The site on this target centers on a histidine, the only one in the patch the binder covers. The target is a bacterial alpha/beta hydrolase, a fold whose enzymes typically rely on a catalytic histidine. Every statement about binding here, structures and outcomes alike, comes from computed models and not from measurement.

Target sequence: MLVVPGFGAGDGSTSLLRGYLALLGYRVRGWGLGCNRGNVGALIPRVTELVAALAAEEGQSLRLVGWSLGGYLVREAARERPADVASVVTLGAPVVGGPKYTAVAESYRRRGYDLDAIEATVAARERVPITVPITAIYTRNDGVVAWQACIDRTSPQVEHVEVRSTHIGLGVDPEVFRIVAERLDPGSFDLPL

Starting binder sequence: SRELMRKIERELKILERYLPYLPPKDARSAVKIAERFYRRGEYEALLIFLRGVNRYVKYVFID

The predicted pose of the binder on its target:
């Protein structure tokens, strides 16, 4: 499986989640692309190519996990290459509006990103549905991404799971880790922790 | 180890300076999560968490 970090983060930010999944017996990888700089137009094809390469290497479709913007990126990879993706789990991922309506919008603007163009691209890409199973984990206590932006109203196979964490907590919360494992392998719920 | 605890102390001082940059809910959560790792003696996890938060705050909200 592949785990993708959020805006301003690298594989170090997902090391606790990846370590948990590895202890359960999963073959788990970080994205290996360094810091997620939020350049979604460039990152979507890179993440999509990575998914295709890893699926070929494993000889089977992948399970994808993404935190925040990383959740948006893995969703787009599943949109582009559904045959390479078995399922998607997202943690506080904004699926509407891009970063424009988040606490990180100003950081994007300082870095020269066109938030209106990003919003338009997000909306345009929704014309093609994501057909793989999605588990969207979100919290109403999210201080970075409004929880309403995490609600996917267009995908045919989506389950929304509310947790009591915060945006930062989603990547380190044991309750969240258990839910991720359960949705990636239904039998793993019965394993002791 | 004493070296691990010194690293944690340095990151906690950084977090203290960085908390005002986070949204209030996430700032309070960061403190509670750090306290939980510390109480449970999960010091390697604590260091990973603190470094993650501090680098995120620096990149996203400061730089």
């Amino acid at each position: 499986m592949l785990v993708v970090p959020g805006f301003g983060a690298g594989d170090g930010s997902t090391s606790l989640l990846r370590g948990y999944l590895a202890l359960l017996g999963y073959r788990v990888r970080g994205w290996g692309l360094g810091c997620n700089r939020g350049n979604v137009g460039a990152l979507i094809p890179r993440v999509t190519e990575l998914v295709a390469a890893l699926a070929a290497e494993e000889g089977q479709s992948l399970r994808l996990v993404g935190w925040s913007l990383g959740g948006y990126l893995v969703r787009e990879a599943a949109r582009e290459r559904p045959a390479d993706v078995a399922s998607v789990v997202t943690l506080g991922a904004p699926v509407v509006g891009g970063p424009k309506y988040t606490a990180v919008a100003e950081s994007y603007r300082r870095r020269g990103y066109d938030l209106d163009a990003i919003e338009a691209t997000v909306a345009a890409r929704e014309r093609v549905p994501i057909t793989v199973p999605i588990t969207a984990i979100y919290t109403r206590n999210d201080g970075v991404v409004a929880w309403q932006a995490c609600i996917d109203r267009t995908s045919p196979q989506v389950e929304h799971v509310e947790v009591r964490s915060t945006h930062i907590g989603l990547g380190v919360d044991p309750e969240v880790f258990r839910i991720v494992a359960e949705r990636l392998d239904p039998g793993s719920f019965d394993l002791p922790l | 180890s004493r070296e691990l605890m010194r690293k944690i102390e340095r990151e906690l001082k950084i977090l203290e300076r960085y908390l005002p940059y986070l949204p209030p809910k996430d700032a309070r959560s960061a403190v509670k999560i750090a306290e939980r790792f510390y109480r449970r003696g999960e010091y390697e996890a604590l260091l990973i968490f603190l470094r993650g938060v501090n680098r995120y705050v620096k990149y996203v909200f400061i730089d």

The histidine is H167 of the target. Around it lie D142, G143, V144, T166 and I168, while F7, G8, V104, R110 and R111 form another part of the site. The binder is a small helical protein that meets the target mainly through its second and third helices. Each step below tests one or two mutations on the template, the best design so far.

**Step 1: Y56N with D63Q**

Y56, on binder helix 3, lies lightly against target F7, G8, V104 and V144. D63, at the chain end, hydrogen-bonds through its backbone to R110. Swapped into the template, the pair is predicted to impair binding severely, so the template stays. N56 gains a side-chain hydrogen bond to the backbone of F7, but Q63 holds nothing steadily and binder Y59 loses its contacts with R111. Losing an aromatic ring at 56 may contribute, though the two mutations cannot be separated.

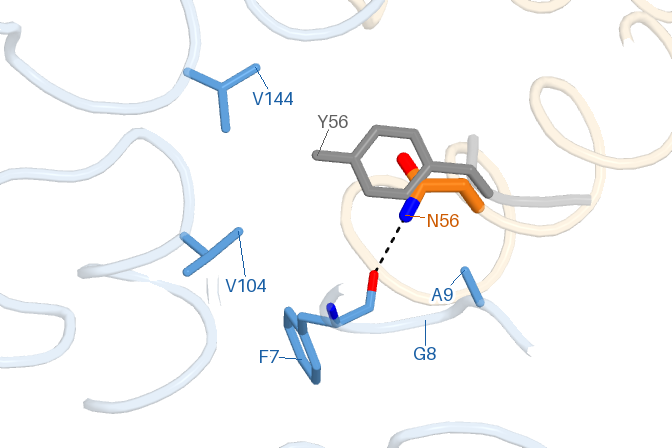
Y56N near target F7, G8, A9, V104 and V144, with the old side chain in gray, the new one in orange and the target's residues in blue. These views use one predicted model apiece and draw its polar contacts as dashes; the text counts only contacts that most of the models share.

**Step 2: D26L**

D26, on helix 2, hydrogen-bonds through its side chain to the backbone of G143, H167 and I168 and rests against I168, despite the like charge of nearby D142. With D26L evaluated, this binder is predicted to bind far more weakly than the template, which is kept. The model no longer settles on a binding pose. Leucine cannot form the side-chain hydrogen bonds, which probably matters here.

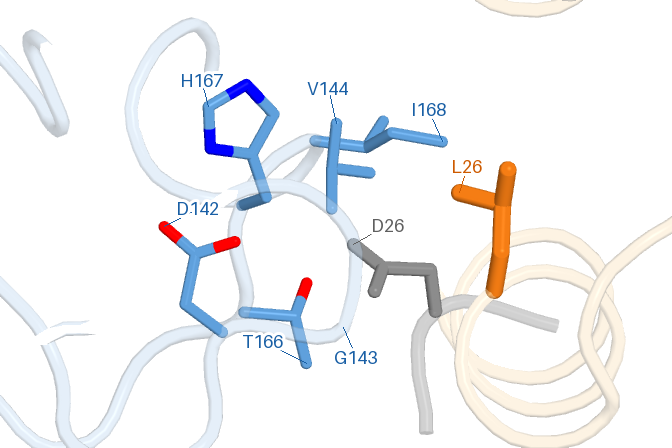
D26L beside target D142, G143, V144, T166, H167 and I168.

**Step 3: L22V with S29N**

L22, in the loop before helix 2, grazes I168. S29, on helix 2, contacts T166 and hydrogen-bonds with it. As a result of L22V and S29N, much affinity toward the target is predicted to be lost, and the template is unchanged. No reliable pose remains to show new contacts. Asparagine is bulkier than serine and may fit poorly beside T166, but L22V could equally be involved.

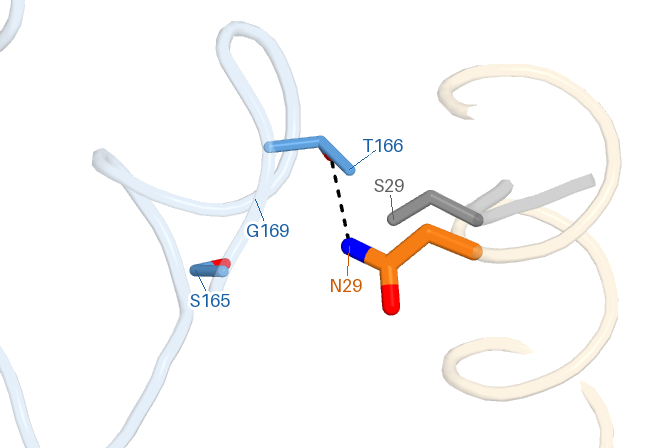
S29N beside target S165, T166 and G169.

**Step 4: R36H with Y59P**

R36, on helix 2, only brushes P174. Y59, on helix 3, contacts F7, G8, C35, R37 and R111, with hydrogen bonds to R111 from both side chain and backbone. The predicted status of the pair is affinity strongly diminished versus the template, which carries on. The binding pose becomes uncertain. Proline is a poor fit within a helix, a likely problem at 59, though R36H is not ruled out.

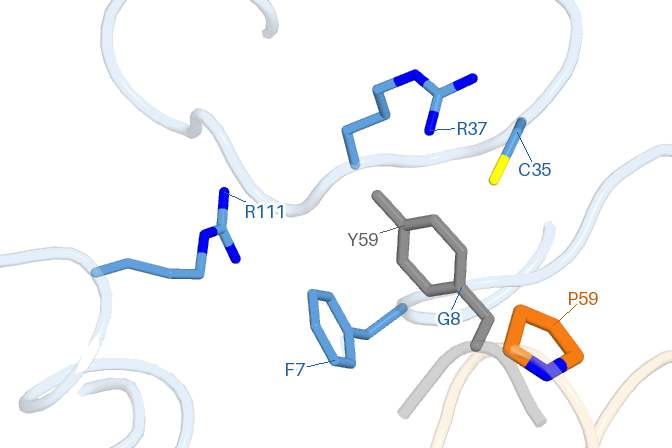
Y59P facing target F7, G8, C35, R37 and R111.

**Step 5: L22M with K25F**

L22 touches I168 lightly, and K25, at the start of helix 2, lies against N141. With L22M and K25F in place, the binder plausibly binds the target much worse, according to the prediction, and the template is retained. The model offers no dependable pose. K25F removes a positive charge from a site that includes the acidic D142, a possible cause, but the pair leaves the blame open.

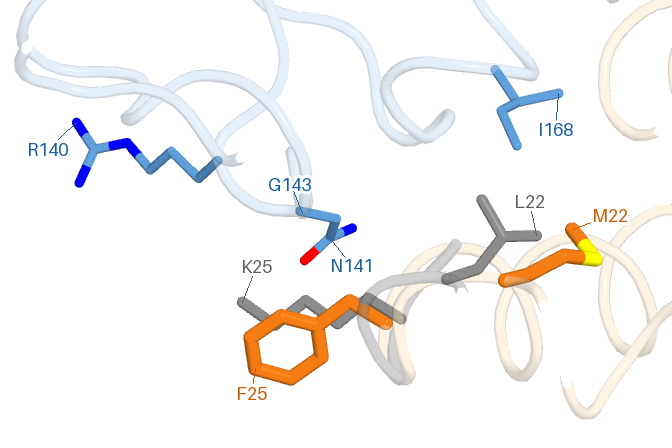
K25F and L22M near target R140, N141, G143 and I168.

**Step 6: F61E**

F61, near the end of helix 3, rests on V104. For F61E, the predicted change in binding is a large decrease, and the template stands. The pose is lost along with the contact. A charged glutamate is probably a poor partner for nonpolar V104.

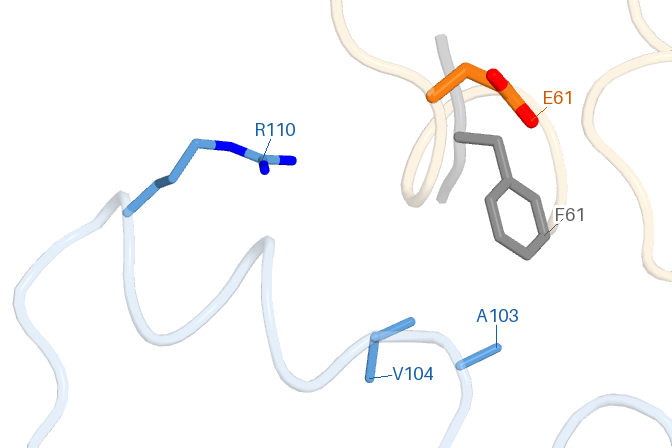
F61E near target A103, V104 and R110.

**Step 7: P23L**

P23, in the loop before helix 2, sits against G143 and V144. Swapped into the template, P23L is predicted to impair binding to the target badly, so P23 remains. The model does not place the binder with confidence. Leucine is nonpolar too, so lost greasiness is not an obvious cause, and the contacts do not supply another.

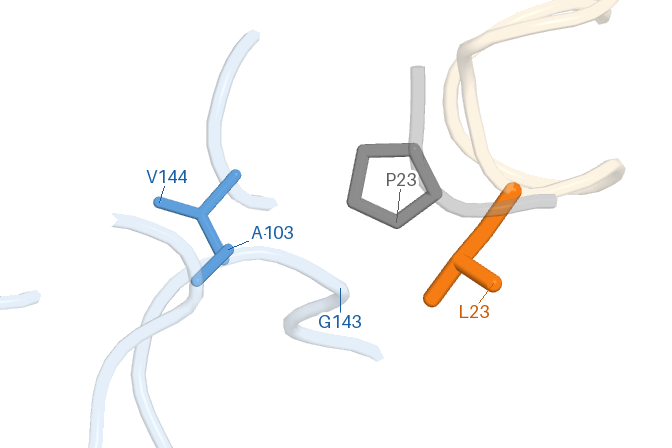
P23L beside target A103, G143 and V144.

**Step 8: Y59A**

Y59 still has its broad contact with F7, G8, C35, R37 and R111, and its hydrogen bonds to R111. With Y59A evaluated, this binder is predicted to bind far more weakly than the template, which does not change. A59 touches only G8, and the backbone hydrogen bond from V60 to R110 disappears as well. Alanine is probably too small to fill this position.

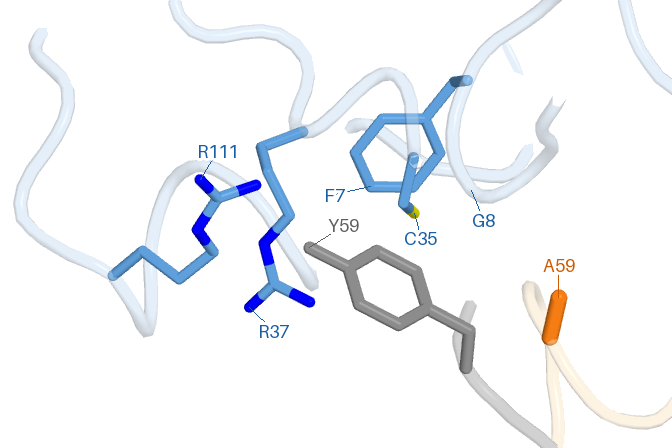
Y59A facing target F7, G8, C35, R37 and R111.

**Step 9: F37L with I48A**

F37, on helix 2, makes slight contact with L16, while I48, on helix 3, packs firmly against it. As a result of F37L and I48A, affinity toward the target is predicted to be lost, a clear drop but a smaller one than in the steps above. The template holds. L37 has no lasting contact and A48 only grazes S15. Both new side chains are smaller, which likely weakens the nonpolar contact with L16.

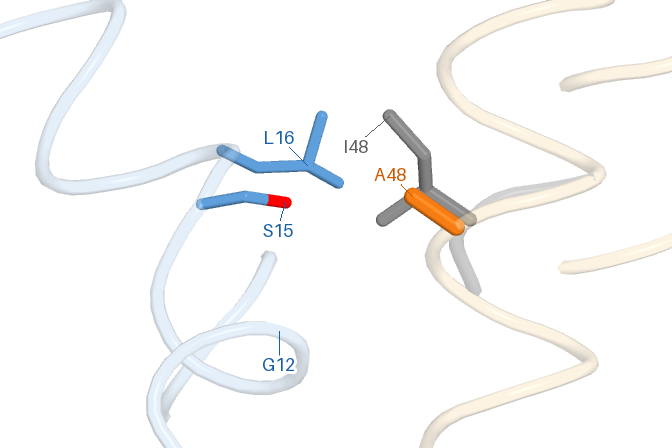
I48A near target G12, S15 and L16.

**Step 10: S29Q with Y59E**

S29 hydrogen-bonds with T166, and Y59 spans F7, G8, C35, R37 and R111. The predicted status of S29Q with Y59E is affinity greatly diminished versus the template, which is kept. No trustworthy pose emerges. Nearby R37 and R111 might seem to welcome a glutamate, yet that charge does not rescue the pair. The result cannot be assigned to either mutation.

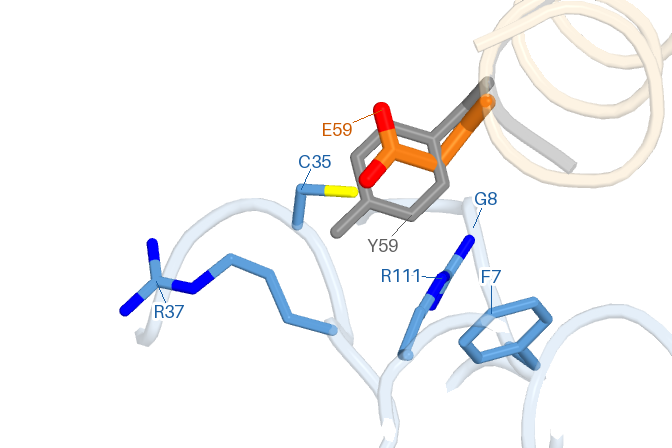
Y59E facing target F7, G8, C35, R37 and R111.

**Step 11: F61L with D63N**

F61 packs on V104, and the backbone of D63 hydrogen-bonds to R110. With F61L and D63N in place, the binder plausibly binds the target worse, by a clear margin in the prediction, and the template remains. L61 and N63 make only slight contacts, and hydrogen bonds from Y59 to R111 and from V60 to R110 are lost. Leucine lacks the aromatic ring of F61, which may matter, but D63N changes alongside it.

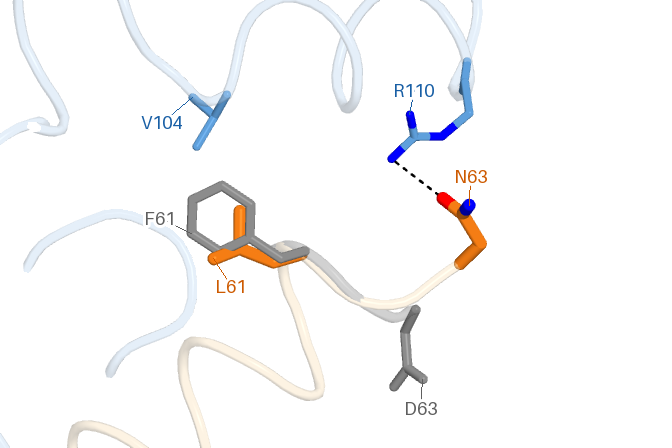
D63N and F61L near target V104 and R110, with the old binder laid onto the new pose.

**Step 12: Y59V**

Y59 is again the residue replaced, with its wide contact across F7, G8, C35, R37 and R111. For Y59V, the predicted change in binding is an increase, and the mutant becomes the new template. V59 keeps its contact with G8 and its backbone hydrogen bond to R111 but gives up the rest. Fewer contacts do not explain a gain, so the cause stays open.

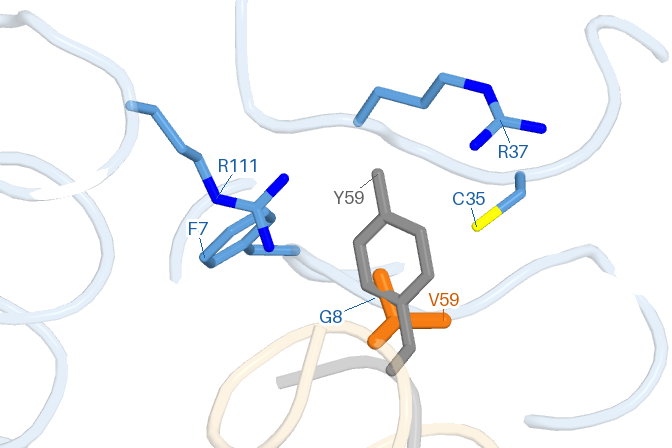
Y59V facing target F7, G8, C35, R37 and R111.

**Step 13: I48L with V59F**

I48 packs on L16, and V59 holds G8 and the backbone hydrogen bond to R111. Swapped into the template, the pair is predicted to impair binding severely, so V59 stays. F59 recovers contact with F7, C35, R37 and R111, yet L48 sits only loosely by L16 and F61 leaves V104. The larger ring at 59 may disturb its surroundings, though I48L may share the blame.

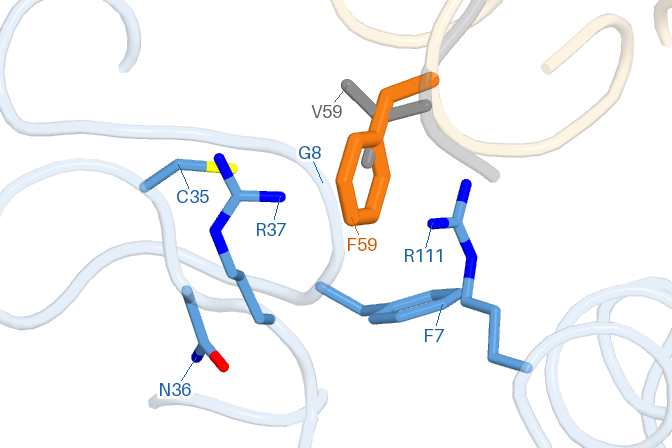
V59F facing target F7, G8, C35, N36, R37 and R111.

**Step 14: K25L**

K25 lies against N141. With K25L evaluated, this binder is predicted to bind far more weakly than the template, which is unchanged. L25 still packs on N141, so the contact itself survives. What disappears is the positive charge, the likelier reason for the loss.

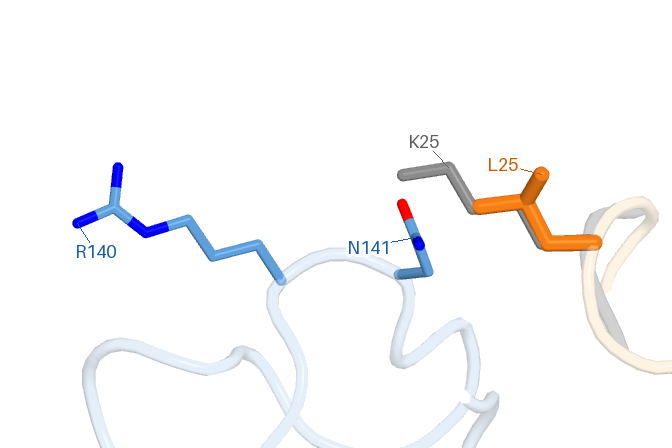
K25L beside target R140 and N141.

**Step 15: R55K**

R55, on helix 3, barely reaches G8. As a result of R55K, much affinity toward the target is predicted to be lost, and R55 is kept. K55 contacts C35, while I48 loses its hold on L16. The charge is the same, so charge is not the explanation, and the contacts do not fully account for so large a drop.

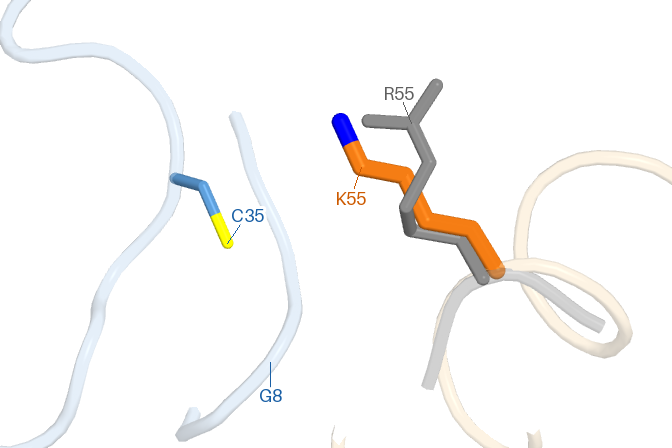
R55K near target G8 and C35.

**Step 16: S29A with V59A**

S29 hydrogen-bonds with T166, and V59 contacts G8 and bonds to R111 through its backbone. The predicted status of the pair is affinity far below that of the template, which stays in place. The pose is no longer dependable. Alanine cannot make the side-chain hydrogen bond of S29 and is smaller than V59, so either change could contribute.

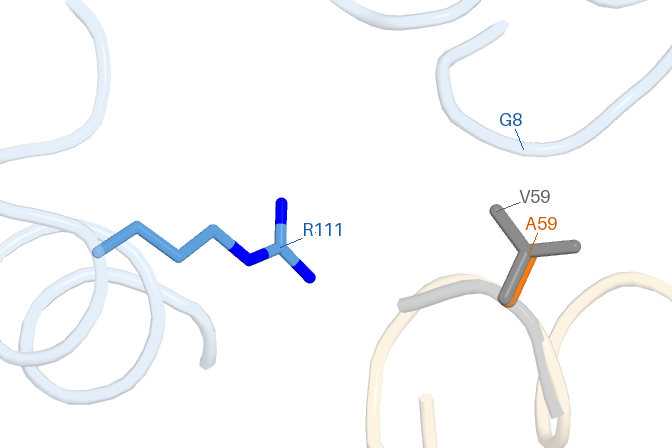
V59A near target G8 and R111.

**Step 17: D26E with G52F**

D26 hydrogen-bonds to the backbone of G143, H167 and I168, while G52, on helix 3, has no steady contact. With D26E and G52F in place, the binder plausibly binds the target better, by the model's estimate, and becomes the new template. E26 keeps those bonds, adds one with T166 and lies against G143, V144, T166 and H167. F52 packs on S13, W67 and I168, and Y56 now joins it on W67 and I168. The added aromatic surface probably helps, but the two mutations are not tested apart.

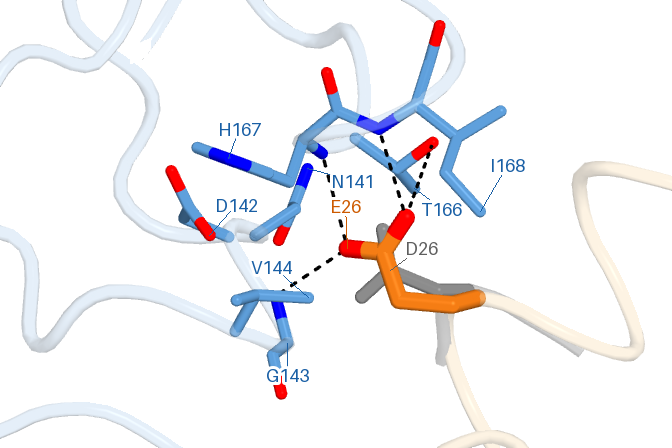
D26E beside target N141, D142, G143, V144, T166, H167 and I168.

**Step 18: E26Q**

E26 holds the backbone of G143, H167 and I168 and hydrogen-bonds with T166. For E26Q, the predicted change in binding is a large decrease, so E26 remains. The model loses its confident pose. Glutamine is close to glutamate in size and can still hydrogen-bond, which suggests that the negative charge itself matters, even with D142 nearby.

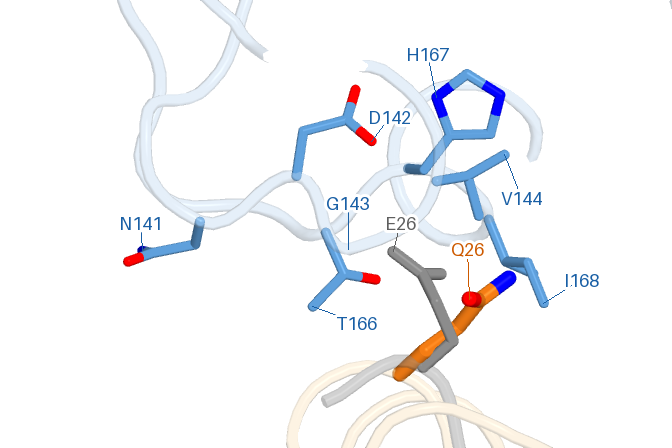
E26Q beside target N141, D142, G143, V144, T166, H167 and I168.

**The best design and what the site wants**

The best design overall is the template from step 17, carrying Y59V, D26E and G52F. It is predicted to bind far better than the starting design, with a confidently modeled interface.

Final binder sequence: SRELMRKIERELKILERYLPYLPPKEARSAVKIAERFYRRGEYEALLIFLRFVNRYVKVVFID

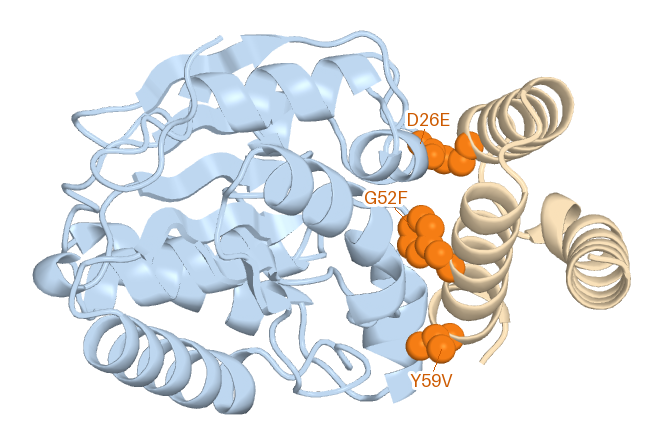
The whole final complex, target in pale blue and binder in pale orange, with the side chains that differ from the start shown as orange spheres.

The predictions favor an acid at binder position 26, where it reaches the backbone of G143, H167 and I168. Leucine and neutral glutamine both fare far worse there. Glutamate appears in the best design, but its advantage over aspartate is not isolated from G52F.

Near W67 and I168, the predictions favor aromatic side chains at 52 and 56, with the same doubt over G52F, and over Y56N, tested only with D63Q. Facing V104, F61 is best left aromatic: glutamate alone costs a great deal, and leucine does worse in a pair.

Position 59, beside G8 and R111, favors valine. Alanine is much worse than the original tyrosine, and phenylalanine, glutamate and proline all fail in pairs. Wider contact there is no guide to better predicted binding.

Lysine at 25, proline at 23 and arginine at 55 are best kept, since a single replacement at each is costly. I48 against L16 and S29 against T166 also look worth keeping, though their replacements are tested only alongside other mutations. Above all, the predictions advise against removing charge at 25 or 26, or placing it against V104.